# Varying a nanobody against an ArsA HSP20-like protein

The target was an ArsA HSP20-like domain-containing protein from an unclassified Methanoregula, possibly just one domain of it.

Target sequence: MTAGRPEENSTFDPPVHISYHGRECHICVDLPDTTEEQIRIDLEKTALTLSIIRDGSVDKKIIRIPGELRLFRKKVTSGVLEIVLEKPVTGG

Starting nanobody: QVQLQESGGGLVQAGGSLRLSCAVSGIDASYWNVYWYRQAPGKQRELVAIIFRDGDIHYADSAKGRFTISRDNTKNTVYLQMDNLKPEDTAVYYCNADRPLDEYWGQGTQVTVSS

Co-folded model of the target and the binder:
Amino acid sequence: MTAGRPEENSTFDPPVHISYHGRECHICVDLPDTTEEQIRIDLEKTALTLSIIRDGSVDKKIIRIPGELRLFRKKVTSGVLEIVLEKPVTGG
Amino acid sequence: QVQLQESGGGLVQAGGSLRLSCAVSGIDASYWNVYWYRQAPGKQRELVAIIFRDGDIHYADSAKGRFTISRDNTKNTVYLQMDNLKPEDTAVYYCNADRPLDEYWGQGTQVTVSS
């Protein structure tokens, strides 16, 4: 899908760590030199797209996730993006 | 069966305007992020503008203040209004619709801006 060479998606495959705590899924992504304003997260049932929006390009990483989750928060601290997803509240 | 079809390109003098359309069939474009890219001969494809499925909009620096992306949900069409065109805007313009496991591209429309 995305072509592989330096300029057309120059090996955008940041390290990702996923951990689970009760109803929450925590995803940490190493993203040096990236601000929260550049980061877009799009959720689907079994996948999340992390997009880094730059002036003339967009870098994308797809992260598989279990089940249907919703975004609880995101925050960038010292070059690490933390995404917290949670199961929807029952009764909806 | 999903199709994105660009139209509205053509030849225009510098300072002029064009409105590009990306007509979408087979999916509801309002649930997808839709991008405009352009590619000039011998150059890499570059991002021009994005309209996200939640309605947020992003412009590349080259487009800010001159181009406007918009979506008409009743026509399932995304537009790129291009004003104050310059010769360096000459390129093939492509629309792209994506979401986490799916992506579609149009075939492109040529924009040529003469001095």

All structures and binding outcomes here were computed rather than measured.

## The contacts around target D42 and K60

The first variant was R53W, in the binder's CDR2 (numbered sequentially along the chain). R53 formed salt bridges with target D42 and E44 and a hydrogen bond to the L43 backbone, despite lying near the positively charged R40. With R53W in place, the binder was predicted to bind worse. Tryptophan hydrogen-bonded to target D42, and binder R99 and L101 picked up contact with E44, but this apparently could not make up for the lost charge pairing. The starting design stayed as the baseline.

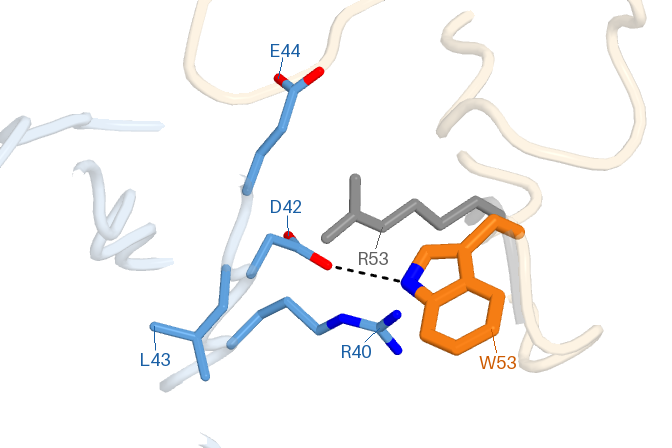
R53W beside target R40, D42, L43 and E44, with the old side chain in gray, the new one in orange and target residues in blue. Each close-up shows one of several predicted models, with close polar atoms joined by dashes; the text counts only contacts that most of the models share.

Y35F changed a CDR1 tyrosine that lay against target V58 and K60 and hydrogen-bonded to the lysine. Predicted binding worsened. Phenylalanine kept only the V58 contact. Since it differs from tyrosine by just a hydroxyl, that group's bond to K60 probably mattered.

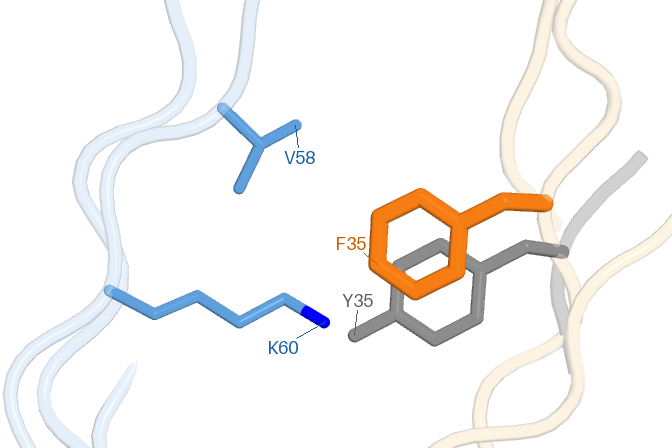
Y35F with target V58 and K60.

Y35W/F52D/R53D replaced both of those binder residues along with F52, a CDR2 ring resting on target R40 and I53. In the predictions, this variant fell far short of the baseline. It had no reliable bound structure, so contacts cannot explain the result, though aspartate at binder position 53 would plausibly repel target D42 and E44.

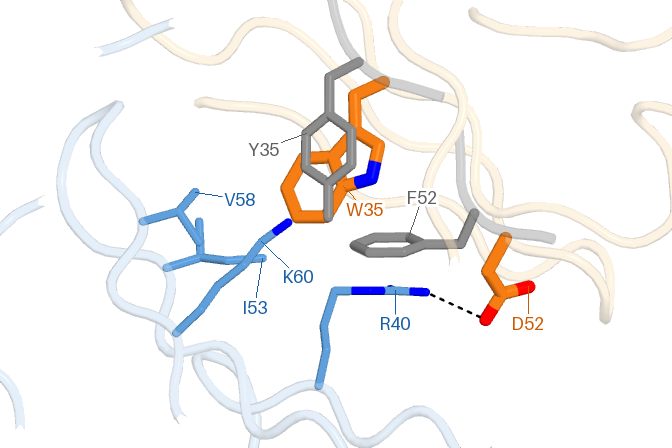
Y35W and F52D with target R40, I53, V58 and K60.

Y35F/R53M/P100L extended the changes into CDR3, where P100 sat against target D42, E44, A47 and T49. The resulting binder was expected to bind less well. F35 again touched only target V58, and M53 merely grazed R40. L100 met target E44 and made a backbone hydrogen bond to K60, while binder L101 shifted from target A47 to I62. The missing hydroxyl and salt bridges could account for the decline, leaving the leucine's own effect unknown.

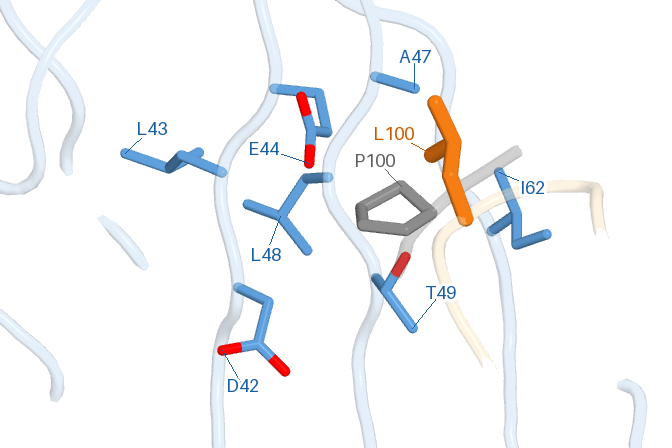
P100L with target D42, E44, A47, T49 and I62.

Y35W/R53T/P100F altered the same binder positions, which faced target K60, the acidic D42 and E44, and the patch around A47. Computed binding worsened sharply. The complex could not be modelled with confidence, and no single change can be blamed, although the tyrosine hydroxyl and arginine charge were again both gone.

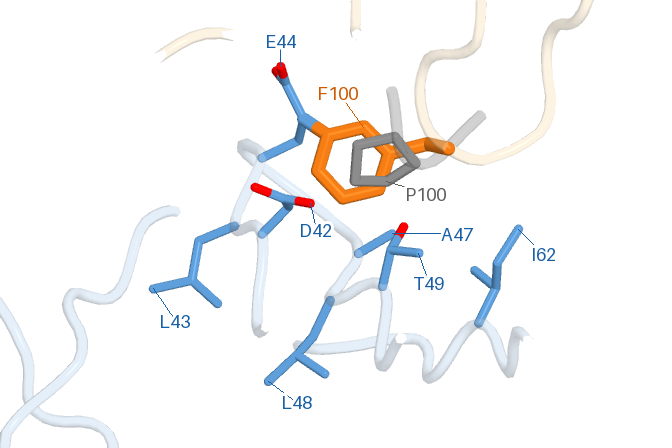
P100F with target D42, E44, A47, T49 and I62.

F52L/P100L put leucines in place of the ring on target R40 and I53 and the proline beside E44 and A47. It was predicted to underperform the baseline. L52 reached target R40 but not I53, L100 touched E44 and A47, and binder L101 moved from A47 to I62. Binder R53 also lost its bond to the target L43 backbone, and binder Y35 its packing against K60. Leucine may cover the R40 and I53 surface less well than a flat ring, but the two changes were not separated.

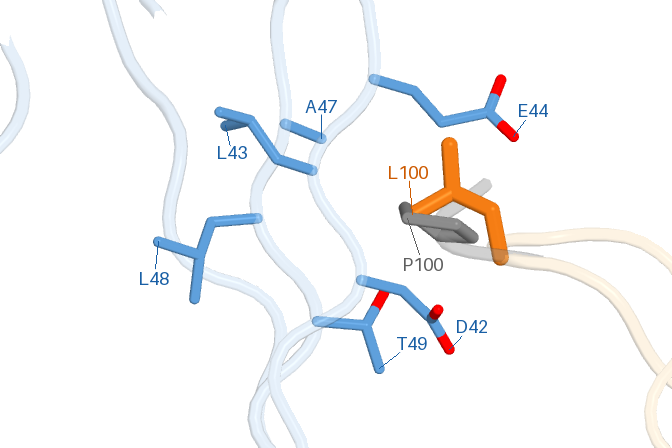
P100L with target D42, E44, A47 and T49.

## CDR1 position 33

N33K replaced a binder asparagine that hydrogen-bonded to target D42. With lysine there, the binder was predicted to bind far worse. No dependable pose emerged to show why. A positive charge might seem suited to an aspartate, but the longer chain may not fit where the compact amide did, and target R40 was also nearby.

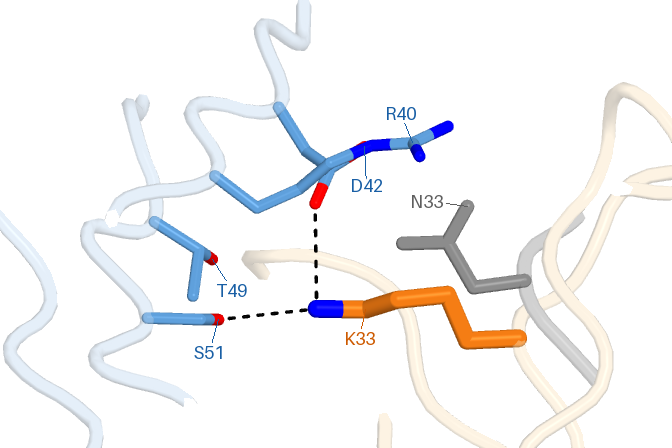
N33K with target R40, D42, T49 and S51.

N33L/F52M changed that same partner of target D42 together with the ring lying on R40 and I53. Modelled binding dropped steeply, and the binder's placement was uncertain. Leucine is close to asparagine in size but its side chain cannot hydrogen-bond, which may have left D42 poorly satisfied. The methionine could also have contributed.

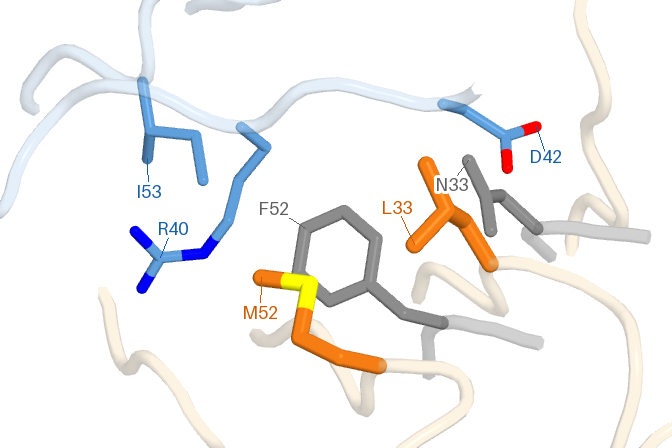
N33L and F52M with target R40, D42 and I53.

N33L/D54E again replaced the asparagine at target D42, and lengthened the CDR2 aspartate that formed a salt bridge with target R40. This variant trailed the baseline by a wide predicted margin and gave no trustworthy complex. Glutamate preserves the charge, so suspicion fell on N33L, though it was never tested alone.

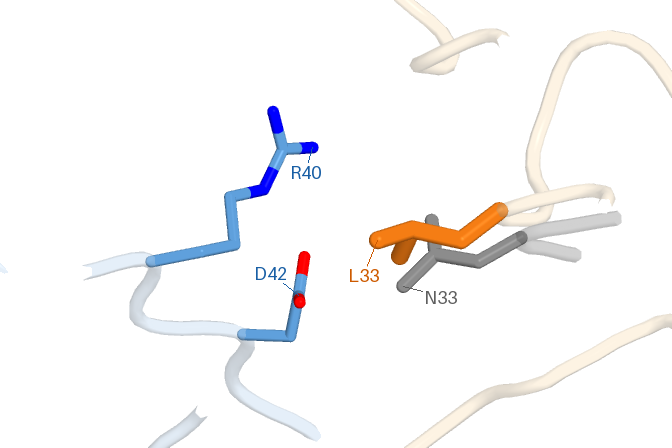
N33L with target R40 and D42.

## The CDR loops along the target's strands

F52E/L101N put polar residues in place of the binder's ring on target R40 and I53 and its CDR3 leucine on target A47. The binder was expected to bind much more weakly, and no convincing pose was found. Glutamate could in principle pair with R40, but both changes gave up nonpolar surface, which may have cost more.

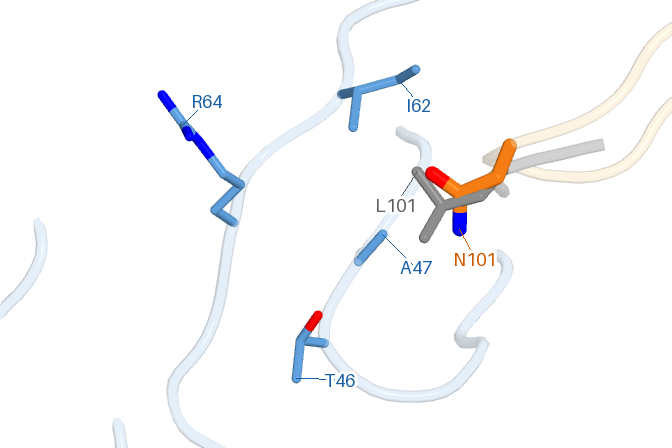
L101N with target T46, A47, I62 and R64.

R53S/P100R removed the arginine bridging target D42 and E44 and placed another where the proline met those acids, A47 and T49. Predicted binding declined. R100 did form a salt bridge with target E44, but S53 only brushed R40, and binder L101 traded target A47 for I62. A charge supplied from CDR3 apparently could not stand in for the original arginine's wider network.

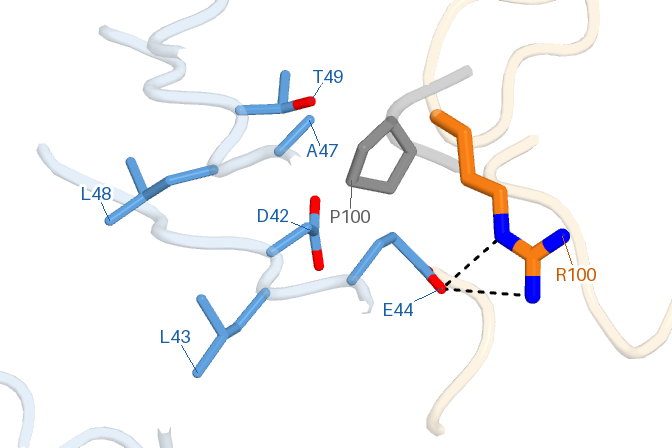
P100R with target D42, E44, A47 and T49.

Y35F/R53K made conservative changes to the binder's partner for target K60 and its partner for D42, L43 and E44. It came out behind the baseline in the predictions. F35 lay against target V58 and K60 without the hydrogen bond, and K53 made only glancing contact with D42 and L43. Binder framework residue R45 gained a salt bridge to target E8 and a bond to the P6 backbone, seemingly too little compensation.

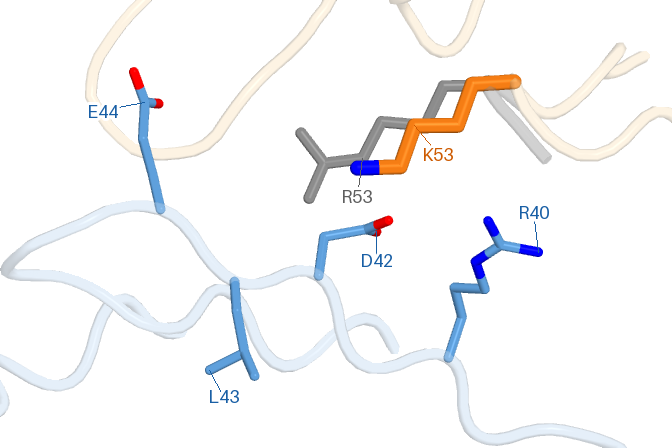
R53K with target R40, D42, L43 and E44.

P100F, on its own, replaced the proline that touched target D42, E44, A47 and T49. With it in place, the binder was predicted to bind better, and this became the baseline. The ring lay against target E44, A47 and I62. Binder L101 moved from A47 to I62, and binder Y35 lost its packing on K60 but kept the hydrogen bond. A larger nonpolar side chain probably suited this patch, and the earlier setback with Y35W/R53T/P100F likely came from the accompanying changes.

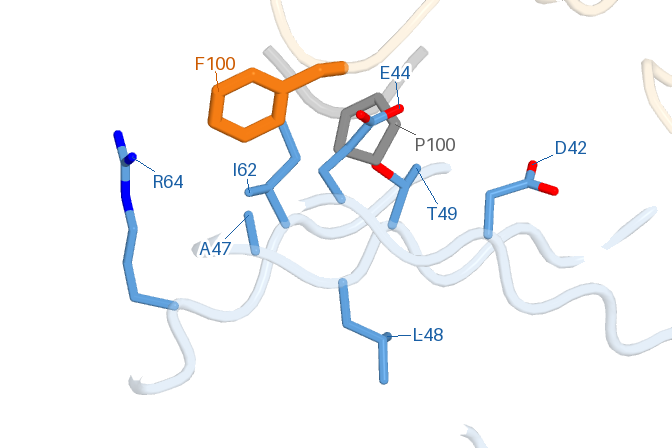
P100F with target D42, E44, A47, T49 and I62.

## CDR2 and the neighboring loops

V34T/H58K was built on the P100F baseline. Binder V34, in CDR1, had no consistent target contact, while H58, in CDR2, rested on target I53. Computed binding improved, and both changes were carried forward. K58 kept the I53 contact and added a hydrogen bond to the backbone of target E37, while T34 still made no steady contact. Lysine's reach is a plausible explanation, but an indirect effect of the threonine cannot be excluded.

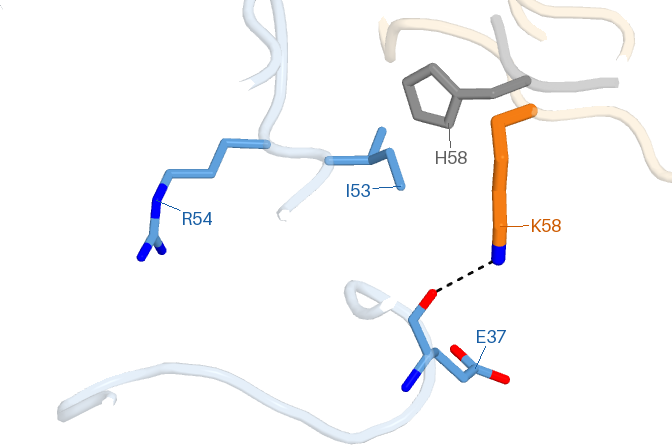
H58K with target E37, I53 and R54.

R53K/D54S changed adjacent binder residues: the arginine engaging target D42, L43 and E44, and the aspartate paired with target R40. It was predicted to underperform the new baseline badly and was not kept. K53 retained only the salt bridge to E44. S54 hydrogen-bonded to R40, and binder D56 took over the salt bridge there. Lysine's single amino group probably could not span the partners reached by arginine's broad guanidinium, although the serine may share the blame.

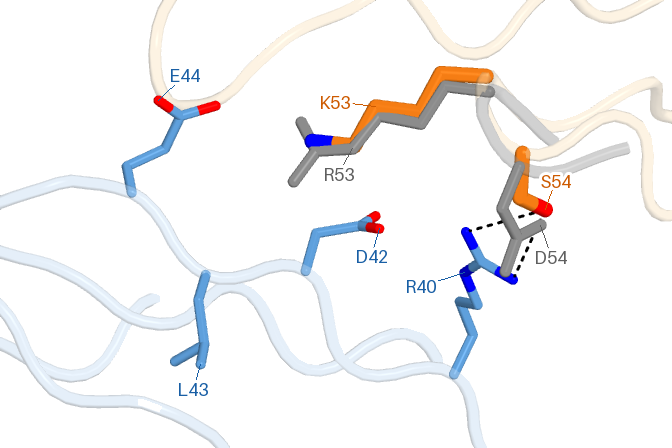
R53K and D54S with target R40, D42, L43 and E44.

D56L/I57T/F100L changed binder D56, which only skimmed target R40, I57, which had no lasting target contact, and F100, which lay on target E44, A47 and I62. The binder was expected to bind better, and all three changes were kept. L56 and T57 remained peripheral, and L100 touched only E44. Binder Y35 regained its packing on target K60, and binder R99 came against E44. The loops may have settled more favorably, but the contacts do not clearly explain the gain or single out a change.

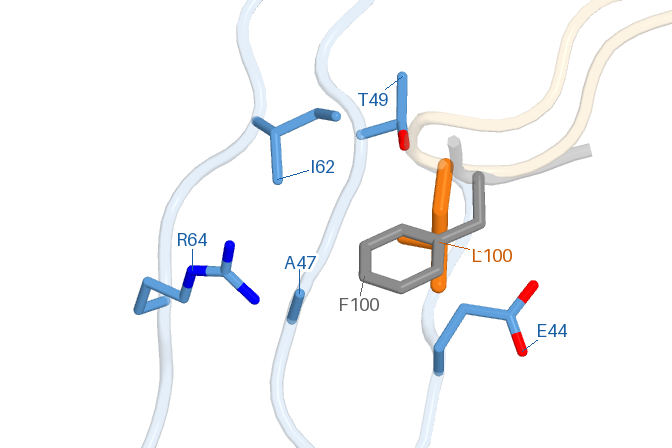
F100L with target E44, A47, T49, I62 and R64.

## The complex and the target's preferences

That last variant was the best overall. It differed from the start by V34T/D56L/I57T/H58K/P100L, had a confidently modelled interface, and was predicted to bind far better than the starting nanobody.

Final sequence: QVQLQESGGGLVQAGGSLRLSCAVSGIDASYWNTYWYRQAPGKQRELVAIIFRDGLTKYADSAKGRFTISRDNTKNTVYLQMDNLKPEDTAVYYCNADRLLDEYWGQGTQVTVSS

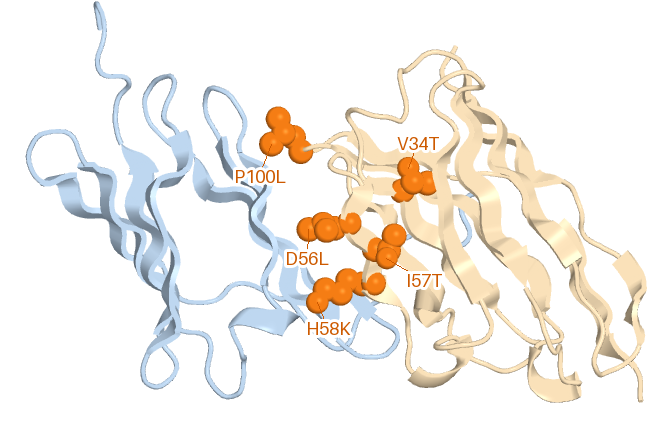
The final complex, with the target in pale blue, the binder in pale orange and side chains that differ from the start as orange spheres.

The predictions favor keeping a precise polar core on the binder: a compact amide at 33 for target D42, a tyrosine hydroxyl at 35 for K60, and arginine at 53 for D42, E44 and the L43 backbone. They also favor phenylalanine at binder 52 over target R40 and I53, and aspartate at 54 opposite R40, though these were only changed in combinations. Binder L47 along target G56 to V58, I50 on I53, D61 at D55 and D98 paired with K60 persisted but were never varied.

The room for predicted improvement lay around that core. Binder position 100 accepted phenylalanine or, alongside other changes, leucine, next to a nonpolar L101 on target I62. Lysine at binder 58, introduced with V34T, could reach the target E37 backbone. The changes to avoid are those that disturb binder N33, Y35, F52 or R53: every variant that did so was predicted to bind worse, even when the replacement looked conservative or kept the charge.